Designing a minibinder against a Lentilactobacillus PTS EIIA protein

The target was a PTS EIIA type-2 domain-containing protein from Lentilactobacillus.

Target sequence: MKLMNEDSVIFAEKQYTKRELFESVCNQLAKSRVLSDASEVVKQLLEREEISDTRIDDLIAMPHCESSAVIFPKIILVNCRKFPIFWDHDVMVTGIVFLFIPTSDSDEIKEIPHFVKKLADPNVTKELFESNNRTQFIADVHLFERR

Starting binder sequence: MSKLERLRRLASRGPDDFKEFFRFLRELFRSSGEPKKKSKSSKEEELPDELDEKLLFNFLRFFRGDNPEYSEYYLRRILEELEELERRRRRRRR

Predicted structure:
């Protein structure tokens, strides 16, 4: 899965606000040149969040943006079960799926809908984010990818 | 409630609209068929990956919400894609 590699899987070891998590993820992706402008993508992610809740399940959110500042399509998985994050309406999430979508066309963009189709099974998605440590979470992501 | 009526209610942009859309998308993906590893005697399913891509991206753009005229455009695109999916299913069943 070219959109997901070892740096696509994050187990949160501290408390984040939603904004702090967006900044941390986007700064990392800018350093790896997945994003050309981290602060612009953070702004766009937050603008989307202001429109409506991005949760796809009671405990799982899917923040996303389609931006010219995204150089390569990317999926980032965050397990924040140890330190749940306030999302919207005082509701906390324990799992987060970031979708970073470029505005240019490429064959790699097609991996995003493929991944989202796997999220159609809520039992698989729930198990994916129930891990209690980094090593177990990485193993669970590998099993999810092979489905 | 029909799939069309559910989509029109999502256009009202209620507070749970995105989660309801994702449930709707789950139903579409399950009914369009998963990749199958086992052989079956059934007619070969159409793999609508291009339609799945269009549905996902058009819906994400609809919820971007930066211009009402563009939101109406993306809603129409979603409805067209659903009609195409229904036509493909009817052709497969004949």
């Amino acid at each position: 899965m070219k959109l997901m590699n070892e740096d696509s899987v994050i187990f949160a070891e501290k408390q984040y606000t939603k904004r702090e998590l967006f900044e941390s993820v986007c700064n990392q992706l800018a350093k790896s040149r997945v994003l050309s402008d981290a602060s612009e993508v953070v702004k766009q992610l937050l603008e989307r969040e202001e429109i409506s809740d991005t949760r796809i399940d009671d405990l799982i959110a899917m923040p996303h943006c389609e931006s010219s500042a995204v150089i390569f399509p990317k999926i980032i998985l965050v397990n924040c079960r140890k330190f749940p994050i306030f999302w919207d309406h005082d509701v906390m999430v324990t799992g987060i799926v970031f979708l970073f979508i470029p505005t240019s066309d490429s064959d790699e963009i097609k991996e995003i809908p493929h991944f989202v189709k796997k999220l159609a099974d809520p039992n698989v998605t729930k198990e994916l984010f129930e891990s209690n440590n980094r090593t177990q979470f990485i193993a669970d992501v590998h099993l999810f990818e092979r489905r | 409630m029909s799939k069309l009526e559910r989509l029109r209610r999502l256009a009202s942009r209620g507070p749970d609209d995105f989660k309801e859309f994702f449930r709707f998308l789950r139903e579409l993906f399950r009914s369009s068929g998963e990749p199958k590893k086992k052989s079956k005697s059934s007619k070969e399913e159409e793999l609508p990956d291009e339609l799945d891509e269009k549905l996902l991206f058009n819906f994400l753009r609809f919820f971007r919400g930066d211009n009402p005229e563009y939101s109406e455009y993306y809603l129409r695109r979603i409805l067209e894609e659903l009609e195409e999916l229904e036509r493909r299913r009817r052709r497969r069943r004949r």

Every structure and change in binding described here was predicted by computation, and none was measured.

The first trial changed binder Leu56 to Met and Gly65 to Arg. Leu56, on helix 3, rested against target Pro113 and Val116, while Gly65, in a loop, grazed target Ile51. The pair pushed predicted binding downward, and the binder could no longer be placed reliably. Either the flexible methionine or the bulky arginine could have been responsible. The starting design remained the template, the best design so far and the basis for the next trial.

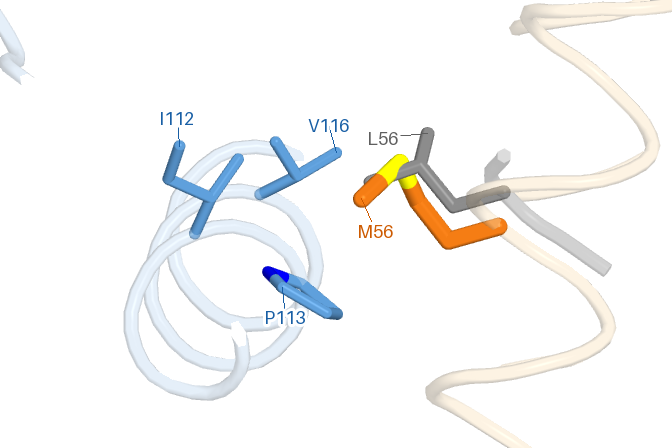
Leu56 to Met near target Ile112, Pro113 and Val116, with the old side chain gray, the new one orange and target residues blue. These views use one predicted model apiece and draw its polar contacts as dashes; the description keeps to bonds found in a majority of the models.

The second trial changed binder Arg30 to Lys and Phe57 to Tyr. Arg30, on helix 2, had no lasting target contact, whereas Phe57, on helix 3, lay against target Ile101, Ile109 and Pro113. The predicted outcome was a less stable complex. No dependable arrangement emerged. A hydroxyl may be unwelcome on that nonpolar patch, though the tyrosine was not tested alone.

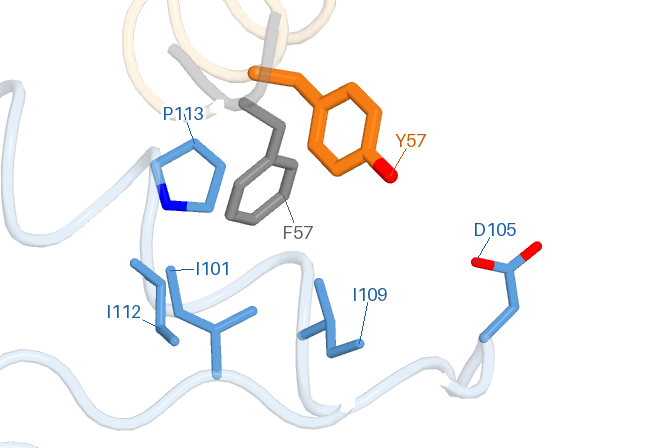
Phe57 to Tyr beside target Ile101, Ile109 and Pro113.

The third trial changed only binder Leu56 to Tyr, over target Pro113 and Val116. The computed effect was strongly unfavorable for binding, and the binder's position became uncertain. Burying a hydroxyl without a hydrogen-bond partner is costly, which may have been the difficulty here.

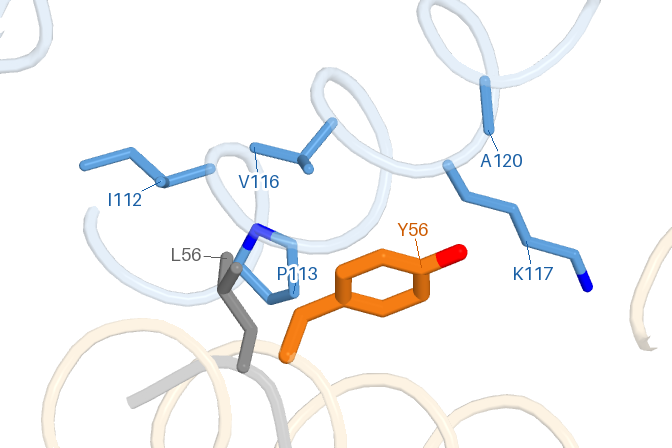
Leu56 to Tyr near target Ile112, Pro113, Val116 and Lys117.

The fourth trial changed binder Phe18 to Glu and Leu60 to Ser. Phe18, on helix 2, touched target Thr54, Ile56, Met62 and His64, and Leu60 met the same histidine from helix 3. With both changes, engagement with the target was expected to be severely impaired. The model gave no trustworthy contacts, but the two polar replacements probably gave up hydrophobic packing. Their shares of the loss could not be separated.

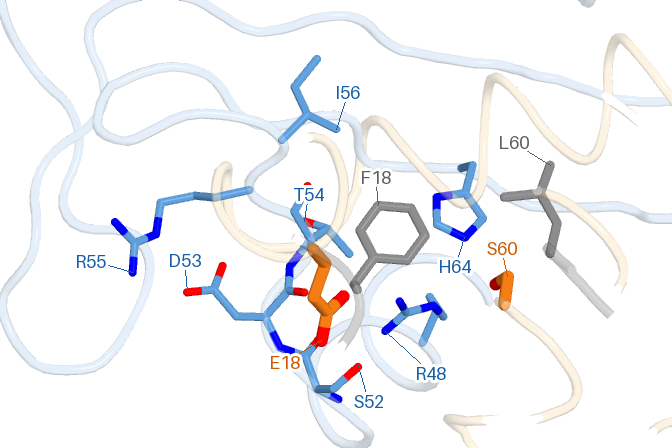
Phe18 to Glu and Leu60 to Ser, overlaid on the template's pose near target Thr54, Ile56 and His64.

The fifth trial changed binder Lys19 to Ala on helix 2. The lysine lay along target Ile56 and Asp57 and formed a salt bridge with target Asp58, though it also sat near the target's positive Arg55. The binder bearing alanine was predicted to stick far worse than the template and had no clear placement. The bridge and packing apparently outweighed any repulsion between like charges.

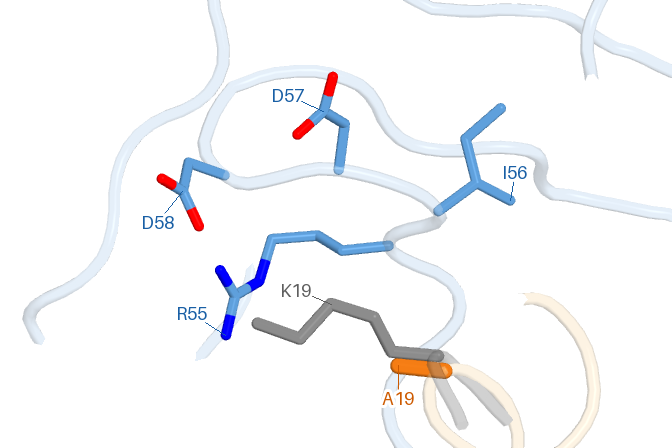
Lys19 to Ala beside target Arg55, Ile56, Asp57 and Asp58.

The sixth trial changed binder Glu53 to Trp, at a helix 3 position touching target Pro113. This lowered predicted binding and left the docking unresolved. The large ring may have fitted poorly, or the negative charge may have been useful near target Lys110.

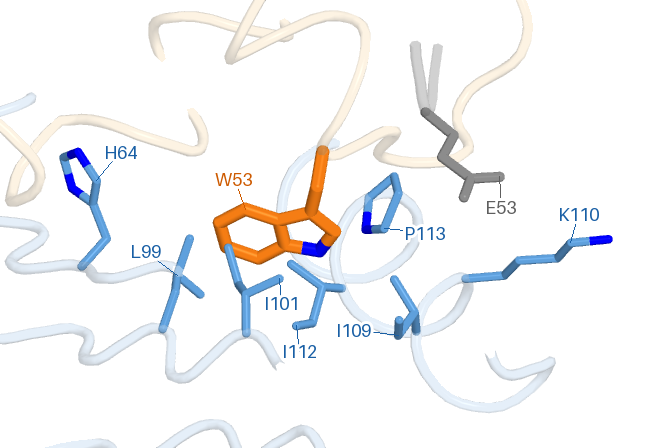
Glu53 to Trp, overlaid on the template's pose near target Ile109, Lys110 and Pro113.

The seventh trial changed binder Leu55 to Ala, at a helix 3 position with no consistent target contact. The outcome was a greatly destabilized complex in the prediction, with no settled geometry. Interface contacts did not explain this. The leucine may have supported the binder's own fold.

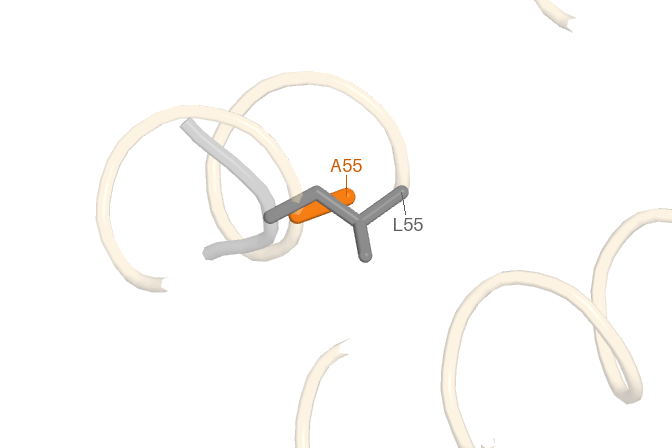
Leu55 to Ala, with no target residue close enough to be drawn.

The eighth trial changed binder Arg61 to Asn on helix 3, where the arginine formed a salt bridge with target Glu66. The predicted effect on binding was highly unfavorable, and no reliable complex was found. Short, neutral asparagine presumably supplied neither the reach nor the charge for that pairing.

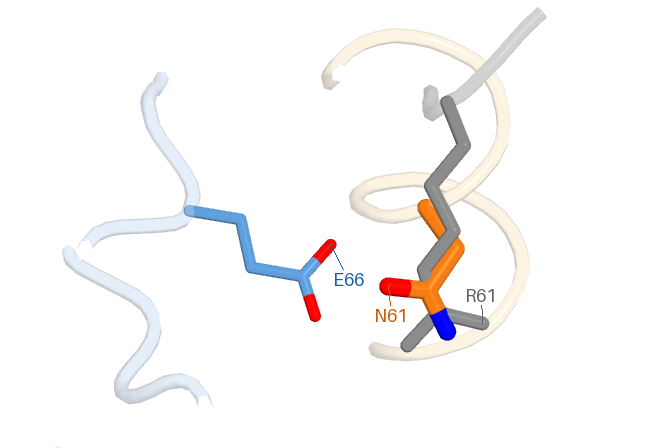
Arg61 to Asn, overlaid on the template's pose near target Glu66.

The ninth trial changed binder Arg64 to Met. This arginine, a turn further along helix 3, also paired with target Glu66. Once the binder took on methionine, its predicted engagement was badly impaired and its placement doubtful. Methionine is long but uncharged, so length alone seemed insufficient here.

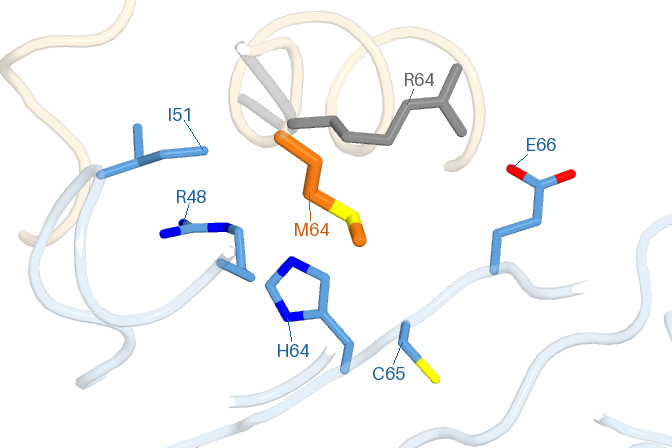
Arg64 to Met, overlaid on the template's pose near target Arg48, Ile51 and Glu66.

The tenth trial changed binder Leu56 to Phe and Gly65 to Ser. The leucine sat on target Pro113 and Val116, and the glycine brushed target Ile51. The binder bearing both changes was predicted to stick better than the template, and replaced it. Phe56 kept the leucine's contacts and added target Ile112, Ser65 made no steady contact, and binder Glu53 now touched target Lys110. Fuller nonpolar packing, without tyrosine's hydroxyl, was a plausible reason, although a contribution from the serine could not be excluded.

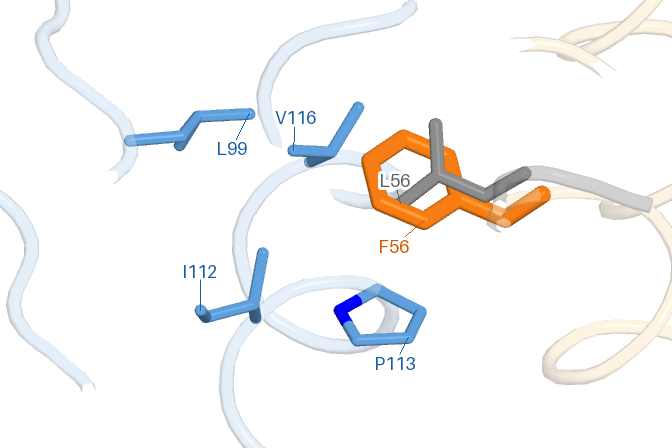
Leu56 to Phe among target Leu99, Ile112, Pro113 and Val116.

The eleventh trial changed binder Arg64 to Lys. In the new template, the arginine leaned on target Arg48 as well as bridging to target Glu66. Basically, predicted binding went nowhere, and the template was kept. The lysine made a hydrogen bond to the backbone of target Glu66. Elsewhere, binder Lys19 gained contact with target Arg55, and binder Asp49 gained a salt bridge with target Lys117. These interactions may have offset the lost bridge.

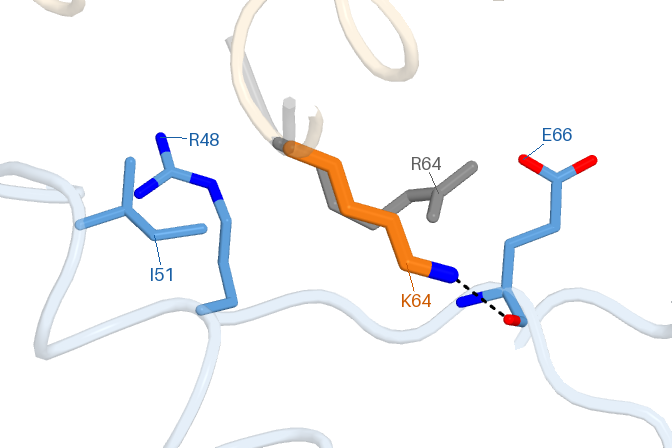
Arg64 to Lys beside target Arg48, Ile51 and Glu66.

The twelfth trial changed binder Glu53 to Asn. The glutamate touched target Lys110 and Pro113 and made a hydrogen bond to target His114. The computed outcome was a much less stable complex of uncertain structure. Together with the tryptophan result, this suggested that glutamate's charge and reach suited the site.

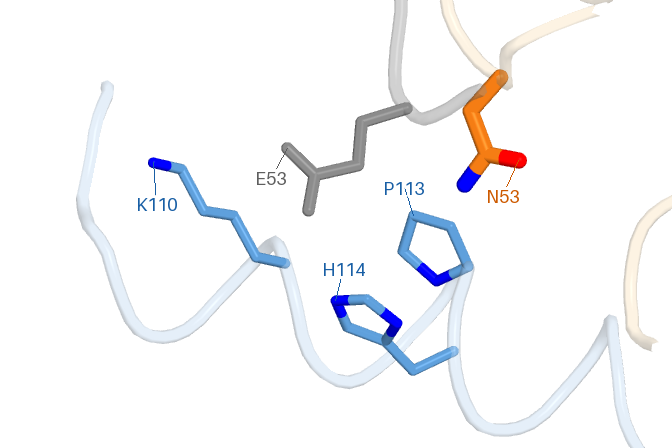
Glu53 to Asn, overlaid on the template's pose near target Lys110, Pro113 and His114.

The thirteenth trial changed binder Lys19 to Asn and Arg61 to Lys. The old residues formed salt bridges with target Asp58 and Glu66, respectively. The effect on predicted binding was very unfavorable, with no convincing placement. Losing Lys19 could have been enough, given the earlier alanine result, so whether lysine could serve at binder position 61 remained open.

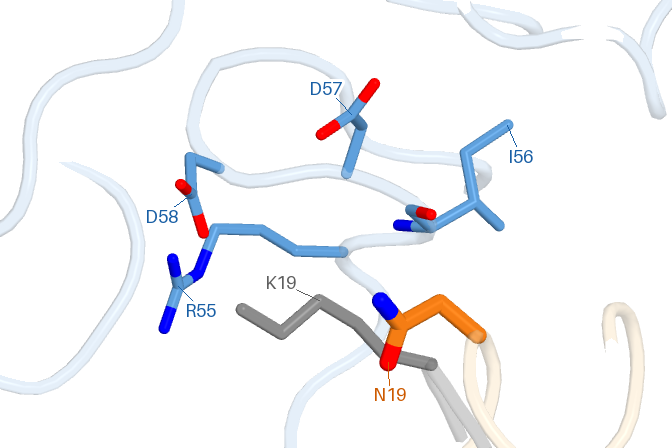
Lys19 to Asn, overlaid on the template's pose near target Arg55, Asp57 and Asp58.

The fourteenth trial changed binder Phe29 to Met and Arg64 to Ile. Phe29, on helix 2, lay against target Lys117, and Arg64 met target Arg48 and Glu66. With this pair, engagement was expected to be greatly impaired, and new contacts could not be assigned. Isoleucine, like methionine before it, offered target Glu66 no polar partner, but losing the Phe29 ring may also have mattered.

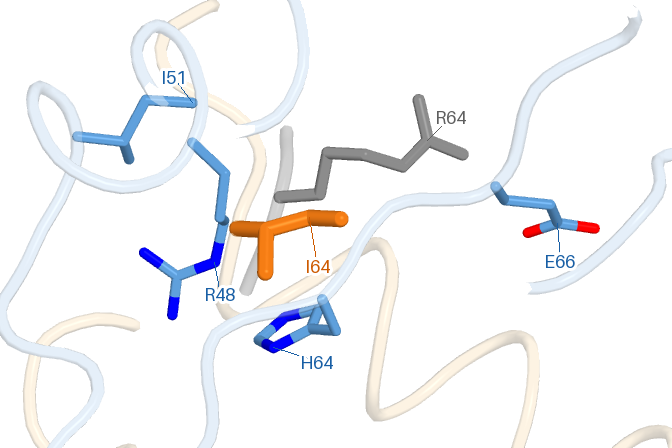
Arg64 to Ile, overlaid on the template's pose near target Arg48, Ile51 and Glu66.

The fifteenth trial changed binder Arg26 to Met on helix 2. The arginine touched target Ala120 and Pro122, and its starting salt bridge with target Asp57 was absent in this template. The binder bearing methionine was predicted to stick far better and became the template. Met26 settled against target Val116 and Ala120. Binder Phe56 traded target Ile112 for Met62 and Leu99, while binder Phe22 lost target Leu119. A flexible, nonpolar side chain probably suited this hydrophobic surface better than a charged one.

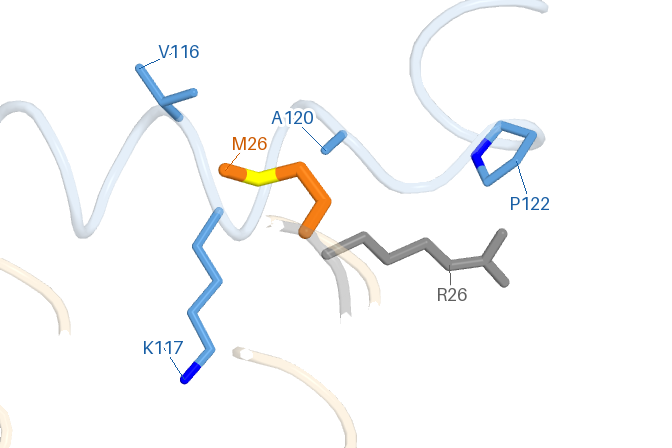
Arg26 to Met near target Val116, Ala120 and Pro122.

The sixteenth trial changed binder Asp16 to Ser and Asp52 to Glu. Asp16, in a loop, just reached target Arg55, and Asp52, on helix 3, formed a salt bridge with target Lys117. Together the changes pushed predicted binding upward, and both entered the template. Glu52 kept the bridge, and Ser16 lightly touched target Ser52. Binder Lys19 gained target Arg55 and binder Phe56 regained target Ile112, while binder Phe18 and Phe56 lost target Met62. The longer acid may have reached its partner more comfortably, but neither change was tested alone.

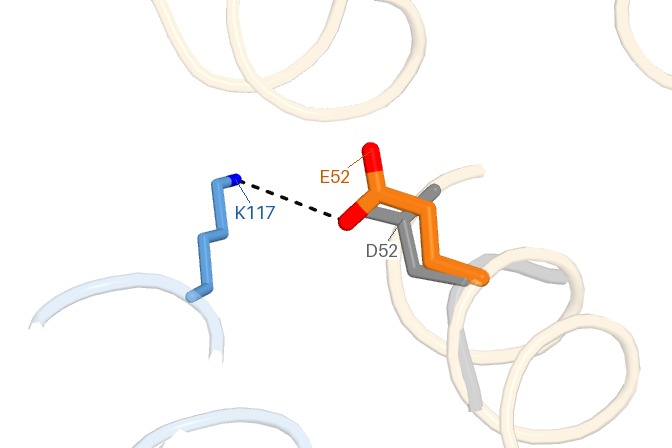
Asp52 to Glu beside target Lys117.

The seventeenth trial changed binder Pro15 to Leu and Glu27 to Asp. Pro15, in a loop, rested on target Ile51 and made a backbone hydrogen bond to target Ser52. Glu27, on helix 2, had no regular target partner. The predicted outcome was a sharply destabilized complex. The binder shifted, Leu15 met target Asp121, and Asp27 still had no partner. Binder Lys19, Met26 and Phe63 lost interactions with target Arg55, Val116 and Arg48, respectively. Proline's rigidity may have positioned the loop, though aspartate could also have weakened the helix.

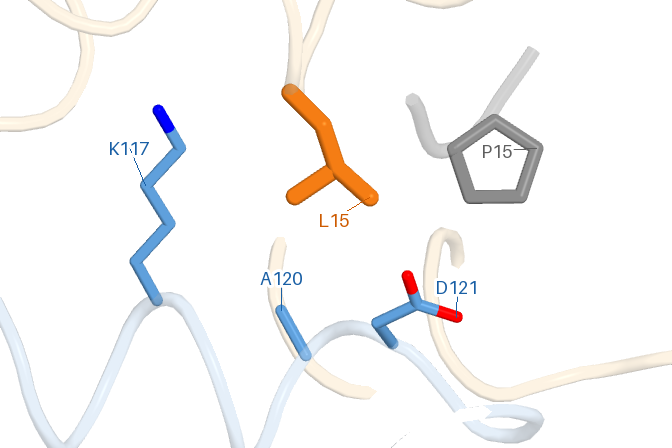
Pro15 to Leu near target Lys117, Ala120 and Asp121, with the old binder overlaid on the new pose.

The eighteenth trial changed binder Met26 to Asn and Arg64 to Lys. Met26 covered target Val116 and Ala120, and Arg64 paired with target Glu66. The computed effect was strongly unfavorable for binding. Asn26 touched target Ala120 and hydrogen-bonded to its backbone but lost target Val116, while Lys64 only skimmed target Arg48, Ile51 and Glu66. Among other rearrangements, binder Arg23 lost its salt bridge with target Asp57. Since Lys64 had been tolerated in an earlier template, the polar Asn26 was the likelier cause.

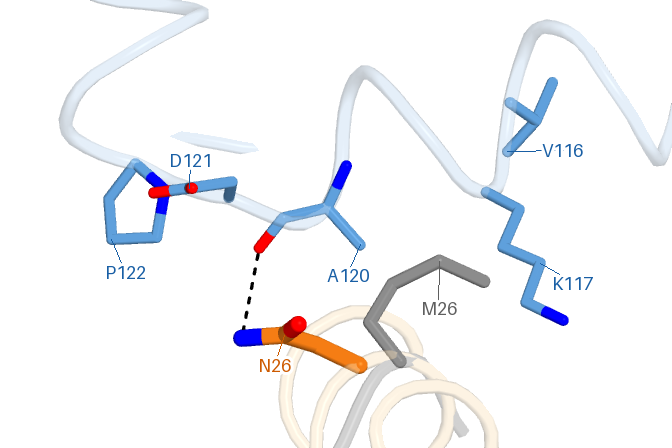
Met26 to Asn near target Val116, Ala120 and Pro122.

The best design came from the sixteenth trial and was predicted to bind far better than the start, with a confidently modelled interface. It carried Asp16 to Ser, Arg26 to Met, Asp52 to Glu, Leu56 to Phe and Gly65 to Ser.

Final binder sequence: MSKLERLRRLASRGPSDFKEFFRFLMELFRSSGEPKKKSKSSKEEELPDELEEKLFFNFLRFFRSDNPEYSEYYLRRILEELEELERRRRRRRR

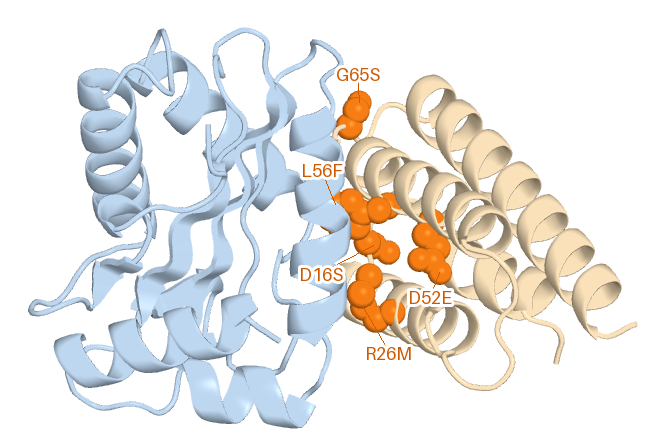
The final complex, with the target pale blue, the binder pale orange and side chains that differ from the start as orange spheres.

The predictions favored a hydrophobic center on binder helices 2 and 3. The clearest gain came from Met26 against target Val116 and Ala120. Alongside it, binder Phe22 covered target Ile56, Met62 and Val116, and binder Phe56 covered target Leu99, Ile112, Pro113 and Val116. Binder Phe57 met target Ile101 and Ile109, while binder Phe18 and Leu60 met target His64.

Around that center, the predictions favored long side chains of complementary charge: binder Lys19 for target Asp58, binder Arg61 and Arg64 for target Glu66, binder Glu52 for target Lys117, and binder Glu53 near target Lys110. Lysine was tolerated at binder position 64 when introduced alone. The predictions argued against polar groups in the center, including tyrosine's hydroxyl, and against neutral replacements at binder positions 19, 53, 61 and 64. They also favored keeping binder Leu55 and, less certainly, Pro15, which may have held the contacting residues in place.